# Design review of a nanobody against a Trichocoleus protein

The target was the tRNA ligase phosphodiesterase domain-containing protein from unclassified Trichocoleus.

Target sequence, possibly a single domain of the protein: MKGILWARLQSNLLLNPLYPNGQPHHITLRYGADRRWWFWLEGVHFVAVAQELAHNRRVQAIAVQLPWWVKILCTNPHPHITLSWIDGAKAKESNEMLSQPHTSFPIRLAVECRIEFKLFHD

Starting nanobody, numbered sequentially rather than by an antibody scheme: QVQLVESGGGSVQAGGSLRLSCAASGQTLSNYNVGWFRQAPGKEREGVAALNQSGGGTYYADSVKGRFTVSLDNAKNTVYLQMNSLKPEDTALYYCAAVNIRAGSAPGPGGGIYWGQGTQVTVSA

Here is the predicted structure of the unmutated complex.
């Protein structure tokens, strides 16, 4: 069964969104994952460190530092939480934004996370 | 840190039974999710069964469902895989793996996931 391995945020981040759409929800660890390999990680808690509040003219995201053992699970070169975006943009644009020049503010915030598996089409 | 040692593998005729053990030392498994994996020669490692203690219950691959049962003995700090109605296709090296459900941000060596060395299961036609 295919889906998304992600880390669900367990607390509200008190950061002001720049754009009208979105809310902080999760950190994607593996897109298109097979639940057979990852089922045993469901419900595991960890703490990430939010280290950068980043944006361009379309999307705003929080770059995070993952614990070493979580980082080896993550296929995304820029682990992040999408915070907000303009009309017509999509949350997935955060990946490209973080790989390109962007506006950046250093932050340091503990982020409590719980690993979940989101099935495609369920 | 957790050290995992599998045992209970061996040779058996098709239709037979074996019970694999995954004994843990260093930490109690009551706060861990434990997975059983297997790898046949020339194939990729696959998930077989899991005990999810973070609210998920048990998981079984379709190929073993109804034949295999995973269980935990807290007093012995050991997870078992009971394998019944064994088939030649079940021949593989079987591994257990564990992850603490409350690992936090400071896991030990190996990134917070701990693996055993494996135990061989061979099922003759």
């Amino acid at each position: 069964m295919k889906g998304i391995l992600w880390a669900r945020l367990q607390s509200n981040l008190l950061l002001n969104p720049l754009y009208p759409n979105g809310q902080p929800h999760h950190i994607t660890l593996r897109y298109g994952a097979d639940r057979r390999w990852w089922f045993w990680l469901e419900g595991v808690h960890f703490v990430a460190v939010a280290q950068e509040l980043a944006h361009n003219r379309r999307v705003q995201a929080i770059a995070v530092q993952l614990p070493w053992w979580v980082k080896i699970l993550c296929t995304n070169p820029h682990p992040h939480i999408t915070l907000s975006w303009i009309d017509g943009a999509k949350a997935k644009e955060s990946n490209e934004m973080l790989s390109q020049p962007h506006t950046s503010f250093p932050i340091r915030l503990a982020v409590e996370c719980r690993i979940e598996f989101k099935l495609f089409h369920d | 840190q957790v050290q995992l040692v599998e045992s209970g593998g061996g040779s058996v005729q098709a239709g037979g039974s074996l019970r694999l053990s995954c004994a843990a030392s260093g930490q109690t498994l009551s706060n861990y999710n434990v997975g059983w994996f297997r790898q046949a020669p020339g194939k990729e490692r696959e998930g077989v069964a899991a005990l999810n203690q973070s609210g998920g219950g048990t998981y079984y691959a379709d190929s073993v469902k109804g034949r295999f049962t995973v269980s935990l003995d807290n007093a012995k700090n050991t997870v078992y895989l009971q394998m019944n109605s064994l088939k030649p296709e079940d021949t593989a090296l079987y591994y257990c793996a564990a992850v603490n459900i409350r690992a936090g941000s400071a896991p030990g060596p190996g990134g917070g996931i701990y693996w055993g060395q494996g135990t061989q299961v061979t099922v003759s036609a």

All complexes described here were modelled, and the binding outcomes were predicted from those models, not measured.

## Step 1: G57P, I101K, G108R and I113L

G57P in CDR2 was combined with I101K, G108R and I113L in CDR3, and predicted binding improved over the starting design. Pro57 rested against target Glu42 and Arg108 brushed target Trp68, where neither glycine had made a steady contact. Lys101 preserved the backbone hydrogen bond with target His45, and Leu113 stayed against target Trp40. Elsewhere, binder Val99 reached target Trp69, while binder Glu46 lost its salt bridge to target Arg36. No single substitution could be credited, and all four were carried forward as the parent.

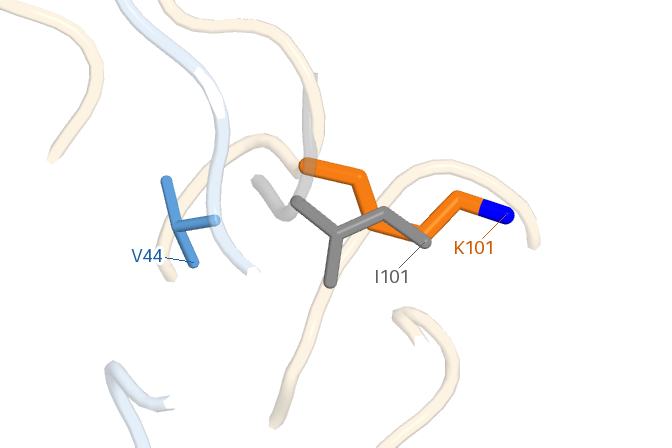
I101K beside target Val44, with the old side chain in gray, the new one in orange and the target in blue. The close-ups each come from a single predicted structure, whose polar contacts are dashed; the text follows the consensus of the predictions, so the two can differ.

## Step 2: R102Y

The CDR3 substitution R102Y came out behind the parent in the prediction. Arginine and tyrosine each only grazed target His45, so the contacts did not explain the difference. Arg102 was retained.

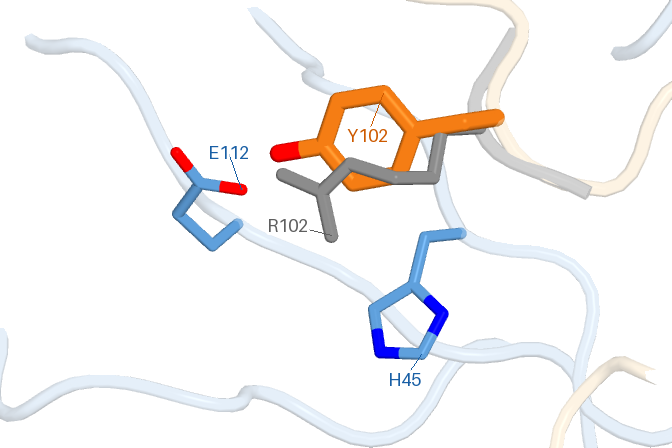
R102Y with target His45 and Glu112.

## Step 3: P107G

P107G, also in CDR3, was expected to enhance affinity. The residue itself merely traded a faint contact with target Pro67 for one with Gln65, but its neighbours gained more. Binder Arg102 formed a salt bridge with target Glu112, the Ala103 backbone hydrogen-bonded to target Trp69, and Ala106 settled against target Ala48. Replacing a rigid proline with glycine probably let the loop follow the target surface more closely. This variant became the parent.

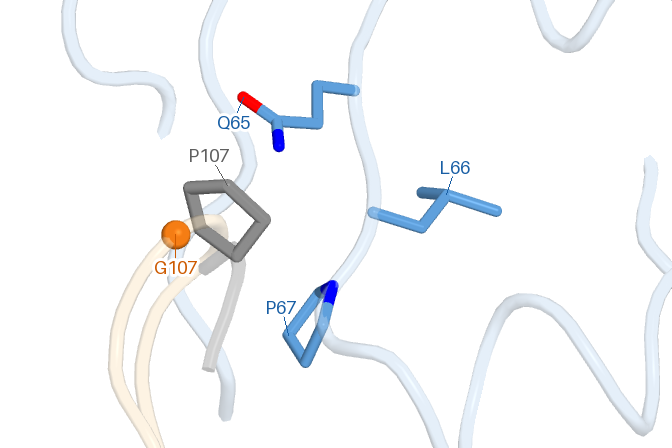
P107G near target Gln65, Leu66 and Pro67.

## Step 4: K101Y

With K101Y in CDR3, predicted binding was greatly reduced. Tyrosine lay against target Val44, but the backbone hydrogen bond with target His45 disappeared. Binder Asn33 and Asn52 also lost their bonds to the backbone of target Glu42, and Arg102 lost its packing against His45. Isoleucine and lysine had both supported the backbone pairing, which suggested that the aromatic ring pushed the loop off this target strand. Lys101 stayed.

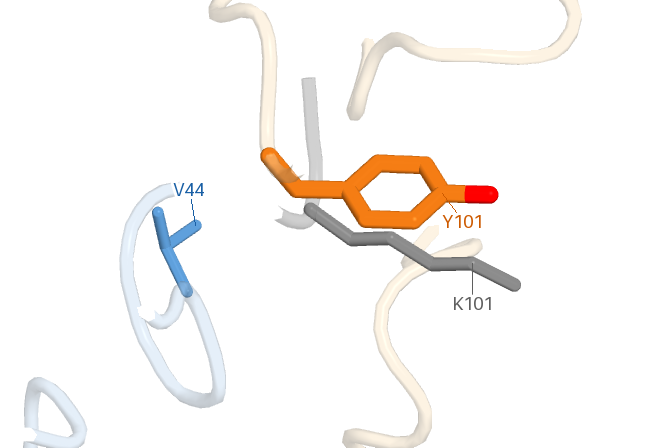
K101Y next to target Val44.

## Step 5: G35Q, P57A, R108L and L113S

A variant carrying G35Q in CDR1, P57A in CDR2, and R108L and L113S in CDR3 fell far behind in the prediction. It could not be placed reliably on the target, so its contacts were unknown. In the parent, Leu113 had lain against target Trp40 and Trp69, and Gly35 had sat just within reach of Trp40. Pro57 and Arg108 had made only light contacts. Losing hydrophobic bulk at 113 or crowding Trp40 from position 35 were plausible causes, but this step could not separate them. None of the substitutions was kept.

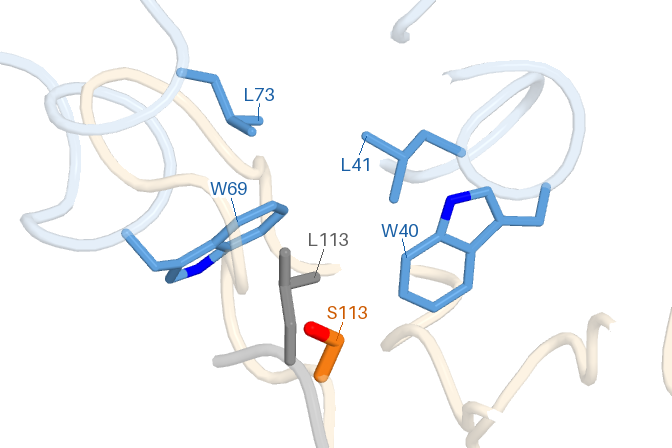
L113S laid onto the parent's pose, among target Trp40, Leu41, Trp69 and Leu73.

## Step 6: S105G

S105G in CDR3 was expected to reduce affinity. Glycine, like serine, only skimmed target Val47 and Pro67. Farther away, binder Glu46 gained contact with target Trp37, and Ser54 a backbone hydrogen bond to target Arg114. Against that, binder Asn33 lost its bond to target Glu42, and Phe37 and Arg102 lost their packing with target Phe39 and His45, respectively. These scattered changes offered no clear local cause, and the parent kept Ser105.

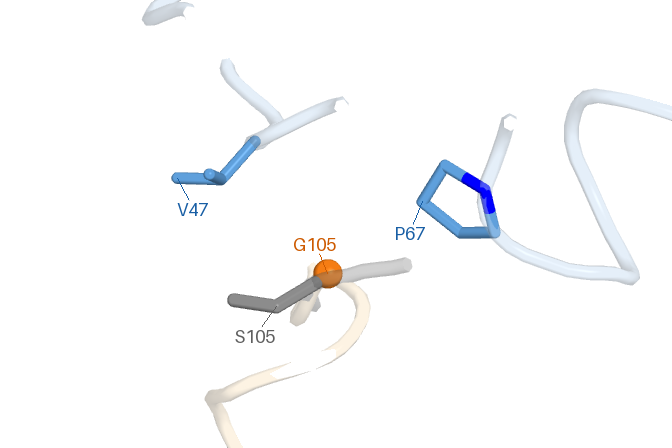
S105G alongside target Val47 and Pro67.

## Step 7: G56R

Predicted binding dropped sharply with G56R in CDR2. Gly56 had been at the fringe of target Glu42 and Arg114, and the variant yielded no trustworthy complex. An arginine might in principle pair with the glutamate, but it would also bring bulk and positive charge near Arg114 and remove glycine's backbone freedom. The substitution was discarded.

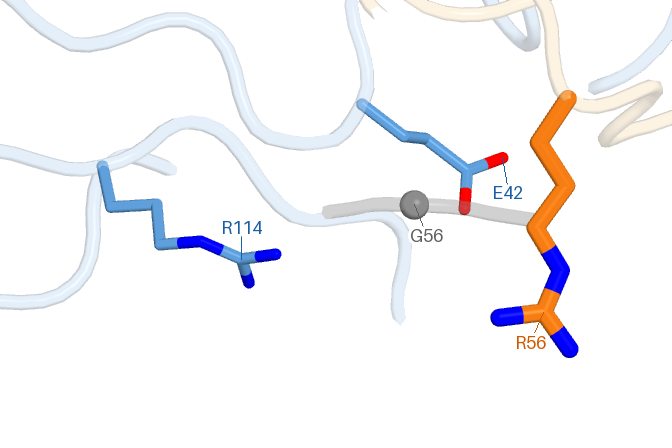
G56R superimposed on the parent's pose, with target Glu42 and Arg114.

## Step 8: A106L

A106L in CDR3 came out behind in the prediction. Ala106 had made a backbone hydrogen bond with target Val47 while nestling among Ala48, Val49, Gln65, Leu66 and Pro67. Leucine kept only the Pro67 contact. Binder Arg102 also lost its salt bridge to target Glu112, although the Ser54 backbone gained a bond to target Arg114. The site apparently had room for a methyl group, whereas a larger side chain lifted the backbone away from the strand. Ala106 remained.

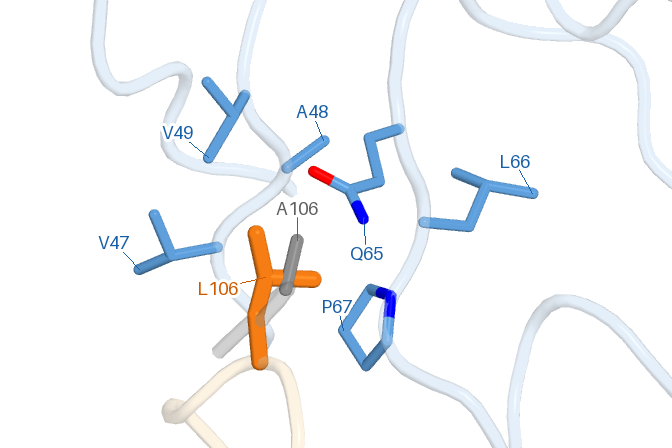
A106L with target Val47, Ala48, Val49, Gln65, Leu66 and Pro67.

## Step 9: G56N

The CDR2 substitution G56N reduced predicted binding. Asparagine retained the marginal contacts with target Glu42 and Arg114 and added an equally weak one with Gly43. Meanwhile, binder Phe37 came away from target Phe39, and Arg102 lost its interactions with target His45 and Glu112. Since both a charged and a neutral replacement had fared worse, position 56 probably depended on glycine's small size or flexibility. The parent was unchanged.

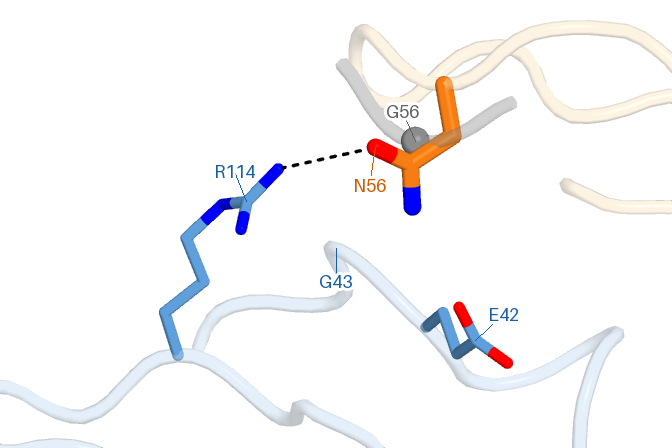
G56N near target Glu42, Gly43 and Arg114.

## Step 10: G35K

G35K in CDR1 was expected to reduce affinity greatly. No dependable binding arrangement emerged for the variant. Gly35 had lightly touched target Trp40, and its lack of a side chain may have left space for the indole ring. A long, charged lysine would suit such a space poorly. Crowding was also consistent with the glutamine variant in step 5, although other substitutions had accompanied that one. Gly35 was kept.

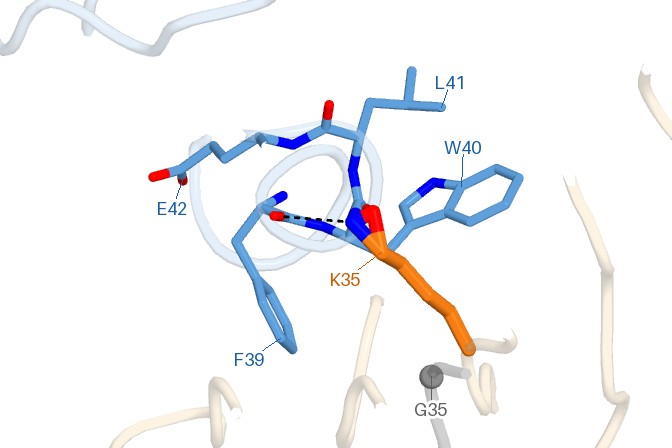
G35K with target Phe39, Trp40, Leu41 and Glu42.

## Step 11: L113Y

L113Y in CDR3 came out ahead of the parent in the prediction. Tyrosine preserved leucine's contacts with target Trp40 and Trp69, extended them to Leu41, Ile72 and Leu73, and hydrogen-bonded to the Trp69 backbone. The binder's Ser54 backbone gained a bond to target Arg114, while Arg102 lost its salt bridge to target Glu112. This hydrophobic patch on the target's helices seemed to suit a broad ring with a polar tip able to reach the main chain. Tyr113 was carried forward.

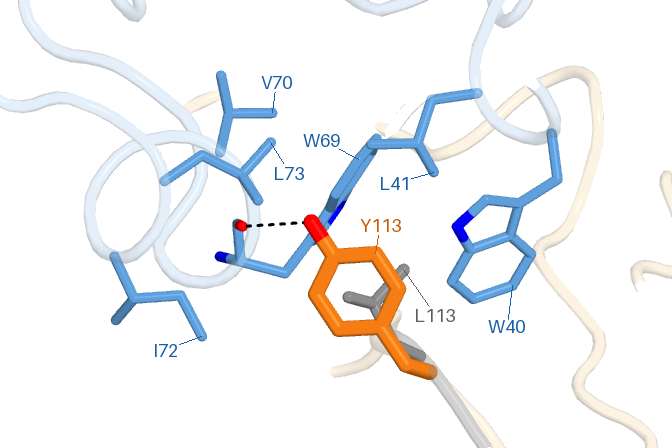
L113Y among target Trp40, Leu41, Trp69, Val70, Ile72 and Leu73.

## Step 12: S54G

S54G in CDR2 improved predicted binding. Serine had hydrogen-bonded to the backbone of target Glu42, rested on Gly43 and bonded through its own backbone to Arg114. Glycine made only glancing contacts with target Gly43, His45 and Arg114. Nearby, binder Asn52 switched its hydrogen bond from the backbone of target Glu42 to that of Phe39 and moved against Trp40. Because position 54 itself lost interactions, the benefit may have come from this repositioning of Asn52. Gly54 became part of the parent.

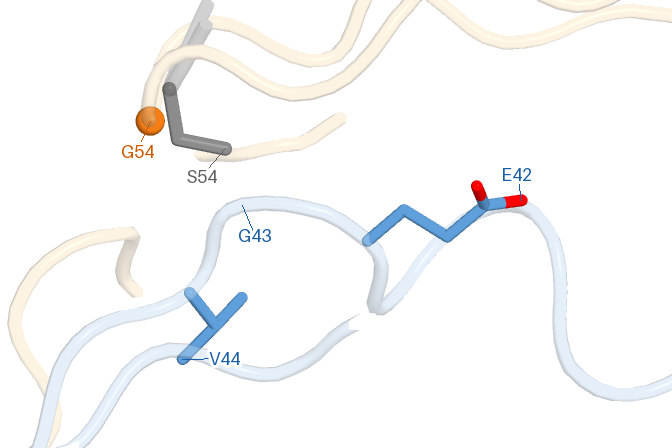
S54G beside target Glu42, Gly43 and Val44.

## Step 13: G54N, Y59Q, S105V and G110Y

Together, G54N and Y59Q in CDR2 and S105V and G110Y in CDR3 greatly reduced predicted binding. The modelled complex was too uncertain to interpret. In the parent, Tyr59 had leaned on target Arg35 and Phe39, and the Gly110 backbone had hydrogen-bonded to target Trp68, while Gly54 and Ser105 had been peripheral. Removing the ring at 59 or replacing either glycine could have mattered, but no cause was isolated. All four were dropped.

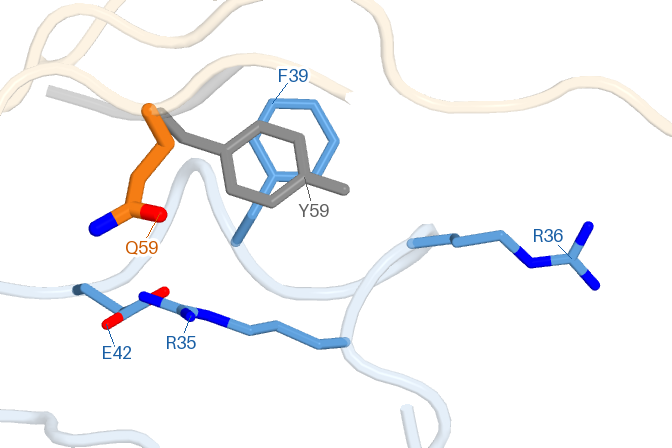
Y59Q placed on the parent's pose, with target Arg35, Arg36, Phe39 and Glu42.

## Step 14: N52D

N52D in CDR2 finished far behind the parent in the prediction. The variant had no reliable placement. Asn52 had contacted target Trp40 and hydrogen-bonded to the Phe39 backbone. Aspartate has nearly the same shape but cannot donate a hydrogen bond to a backbone carbonyl, and it would put negative charge near target Glu42. Either property might have accounted for the loss, and Asn52 was retained.

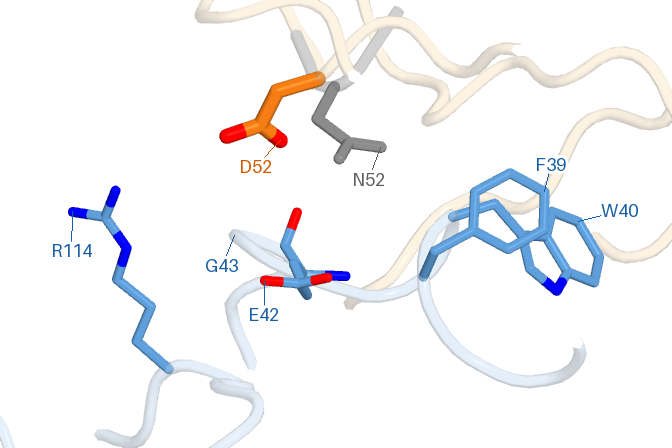
N52D overlaid on the parent's pose, near target Phe39, Trp40, Glu42, Gly43 and Arg114.

## Step 15: N52Y

N52Y, at the same position, was expected to weaken binding severely. Its orientation on the target remained unresolved. Tyrosine can donate a hydrogen bond, but it was probably too large to reproduce asparagine's fit against target Phe39 and Trp40. Taken with N52D, this pointed to a need for a compact, neutral donor. The parent kept its asparagine.

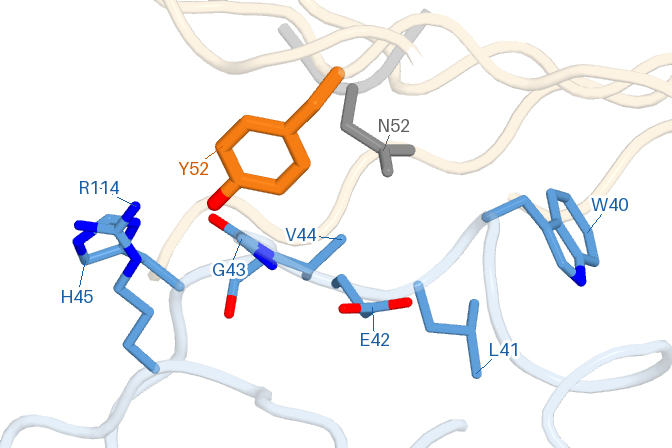
N52Y laid onto the parent's pose, with target Trp40 through His45 and Arg114.

## Step 16: G107F

With G107F in CDR3, predicted binding fell steeply. Whereas glycine had only brushed target Gln65, phenylalanine pressed against Val49, Gln65, Leu66 and Pro67. Binder Ala106 and Pro109 also gained contacts with target Trp68, through a backbone hydrogen bond and packing, respectively. However, binder Gly104 and Ala106 lost their backbone pairing with target Val47, and Ala103 lost its bond to target Trp69. The ring seemed to have drawn the loop out of register, at a cost the added packing did not repay. Gly107 stayed.

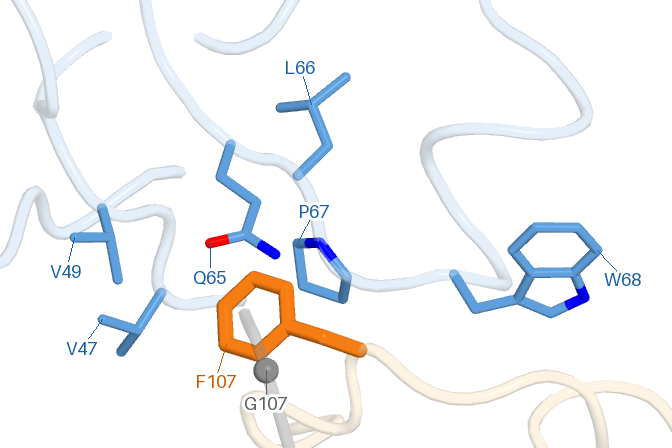
G107F with target Val47, Val49 and Gln65 through Trp68.

## Step 17: Y59I

The CDR2 substitution Y59I came out far behind in the prediction. No credible complex was obtained. Tyr59 had lain against Arg35 and Phe39 on a target helix, and an aromatic ring is a good partner for both of those flat side-chain groups. The shorter, branched isoleucine probably could not replace it, a reading also compatible with the Y59Q combination in step 13. Tyr59 was kept.

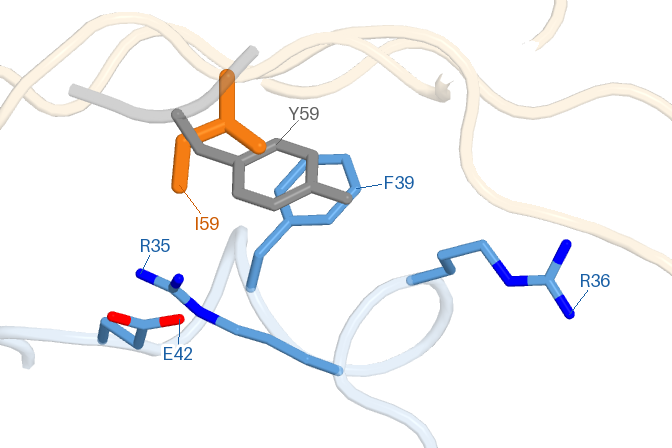
Y59I near target Arg35, Arg36, Phe39 and Glu42.

## The final design

The best design was the one from step 12, which came out far ahead of the starting nanobody in the prediction and had a confidently modelled interface. It carried S54G, G57P, I101K, P107G, G108R and I113Y, the last by way of leucine.

Final sequence: QVQLVESGGGSVQAGGSLRLSCAASGQTLSNYNVGWFRQAPGKEREGVAALNQGGGPTYYADSVKGRFTVSLDNAKNTVYLQMNSLKPEDTALYYCAAVNKRAGSAGRPGGGYYWGQGTQVTVSA

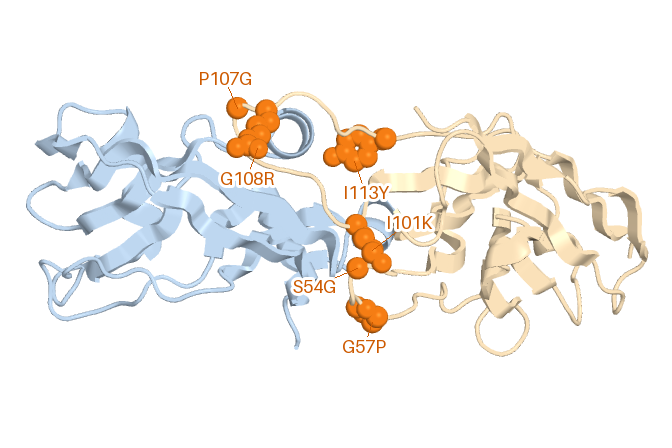
The whole final complex, with the target in pale blue, the binder in pale orange and side chains that differ from the start as orange spheres.

## What this target wants from a binder

The predictions favored a binder that enclosed target Trp40. Binder Phe37, Ala50, Asn52, Ala97, Val99, Tyr113 and Trp115 surrounded it, Asn33 bonded to its backbone, and Gly35 appeared to leave it room. Tyrosine was preferred to leucine at 113, where it linked Trp40 to the patch around target Trp69 and Ile72. Beside target Phe39, the favored residues were an aromatic Tyr59 and a small, neutral hydrogen-bond donor, Asn52.

They also favored close backbone pairing between CDR3 and the target strand, with binder Lys101 and Ala103 bonded to target His45, and Gly104 and Ala106 to target Val47. Alanine at 106 and glycine at 107 seemed to permit that approach. Glycine was likewise preferred at 54 and 56 in CDR2, while Arg102 and Ser105 outperformed their replacements for less evident reasons.

The changes to avoid, according to the predictions, were aromatic rings at binder positions 101 and 107, added bulk at 35, 56 or 106, a charged or large residue at 52, and loss of the ring at 59. Salt bridges to target Arg36 and Glu112 were each lost in a step that still improved predicted binding, so they appeared to matter less than enclosing Trp40 and preserving the backbone pairing.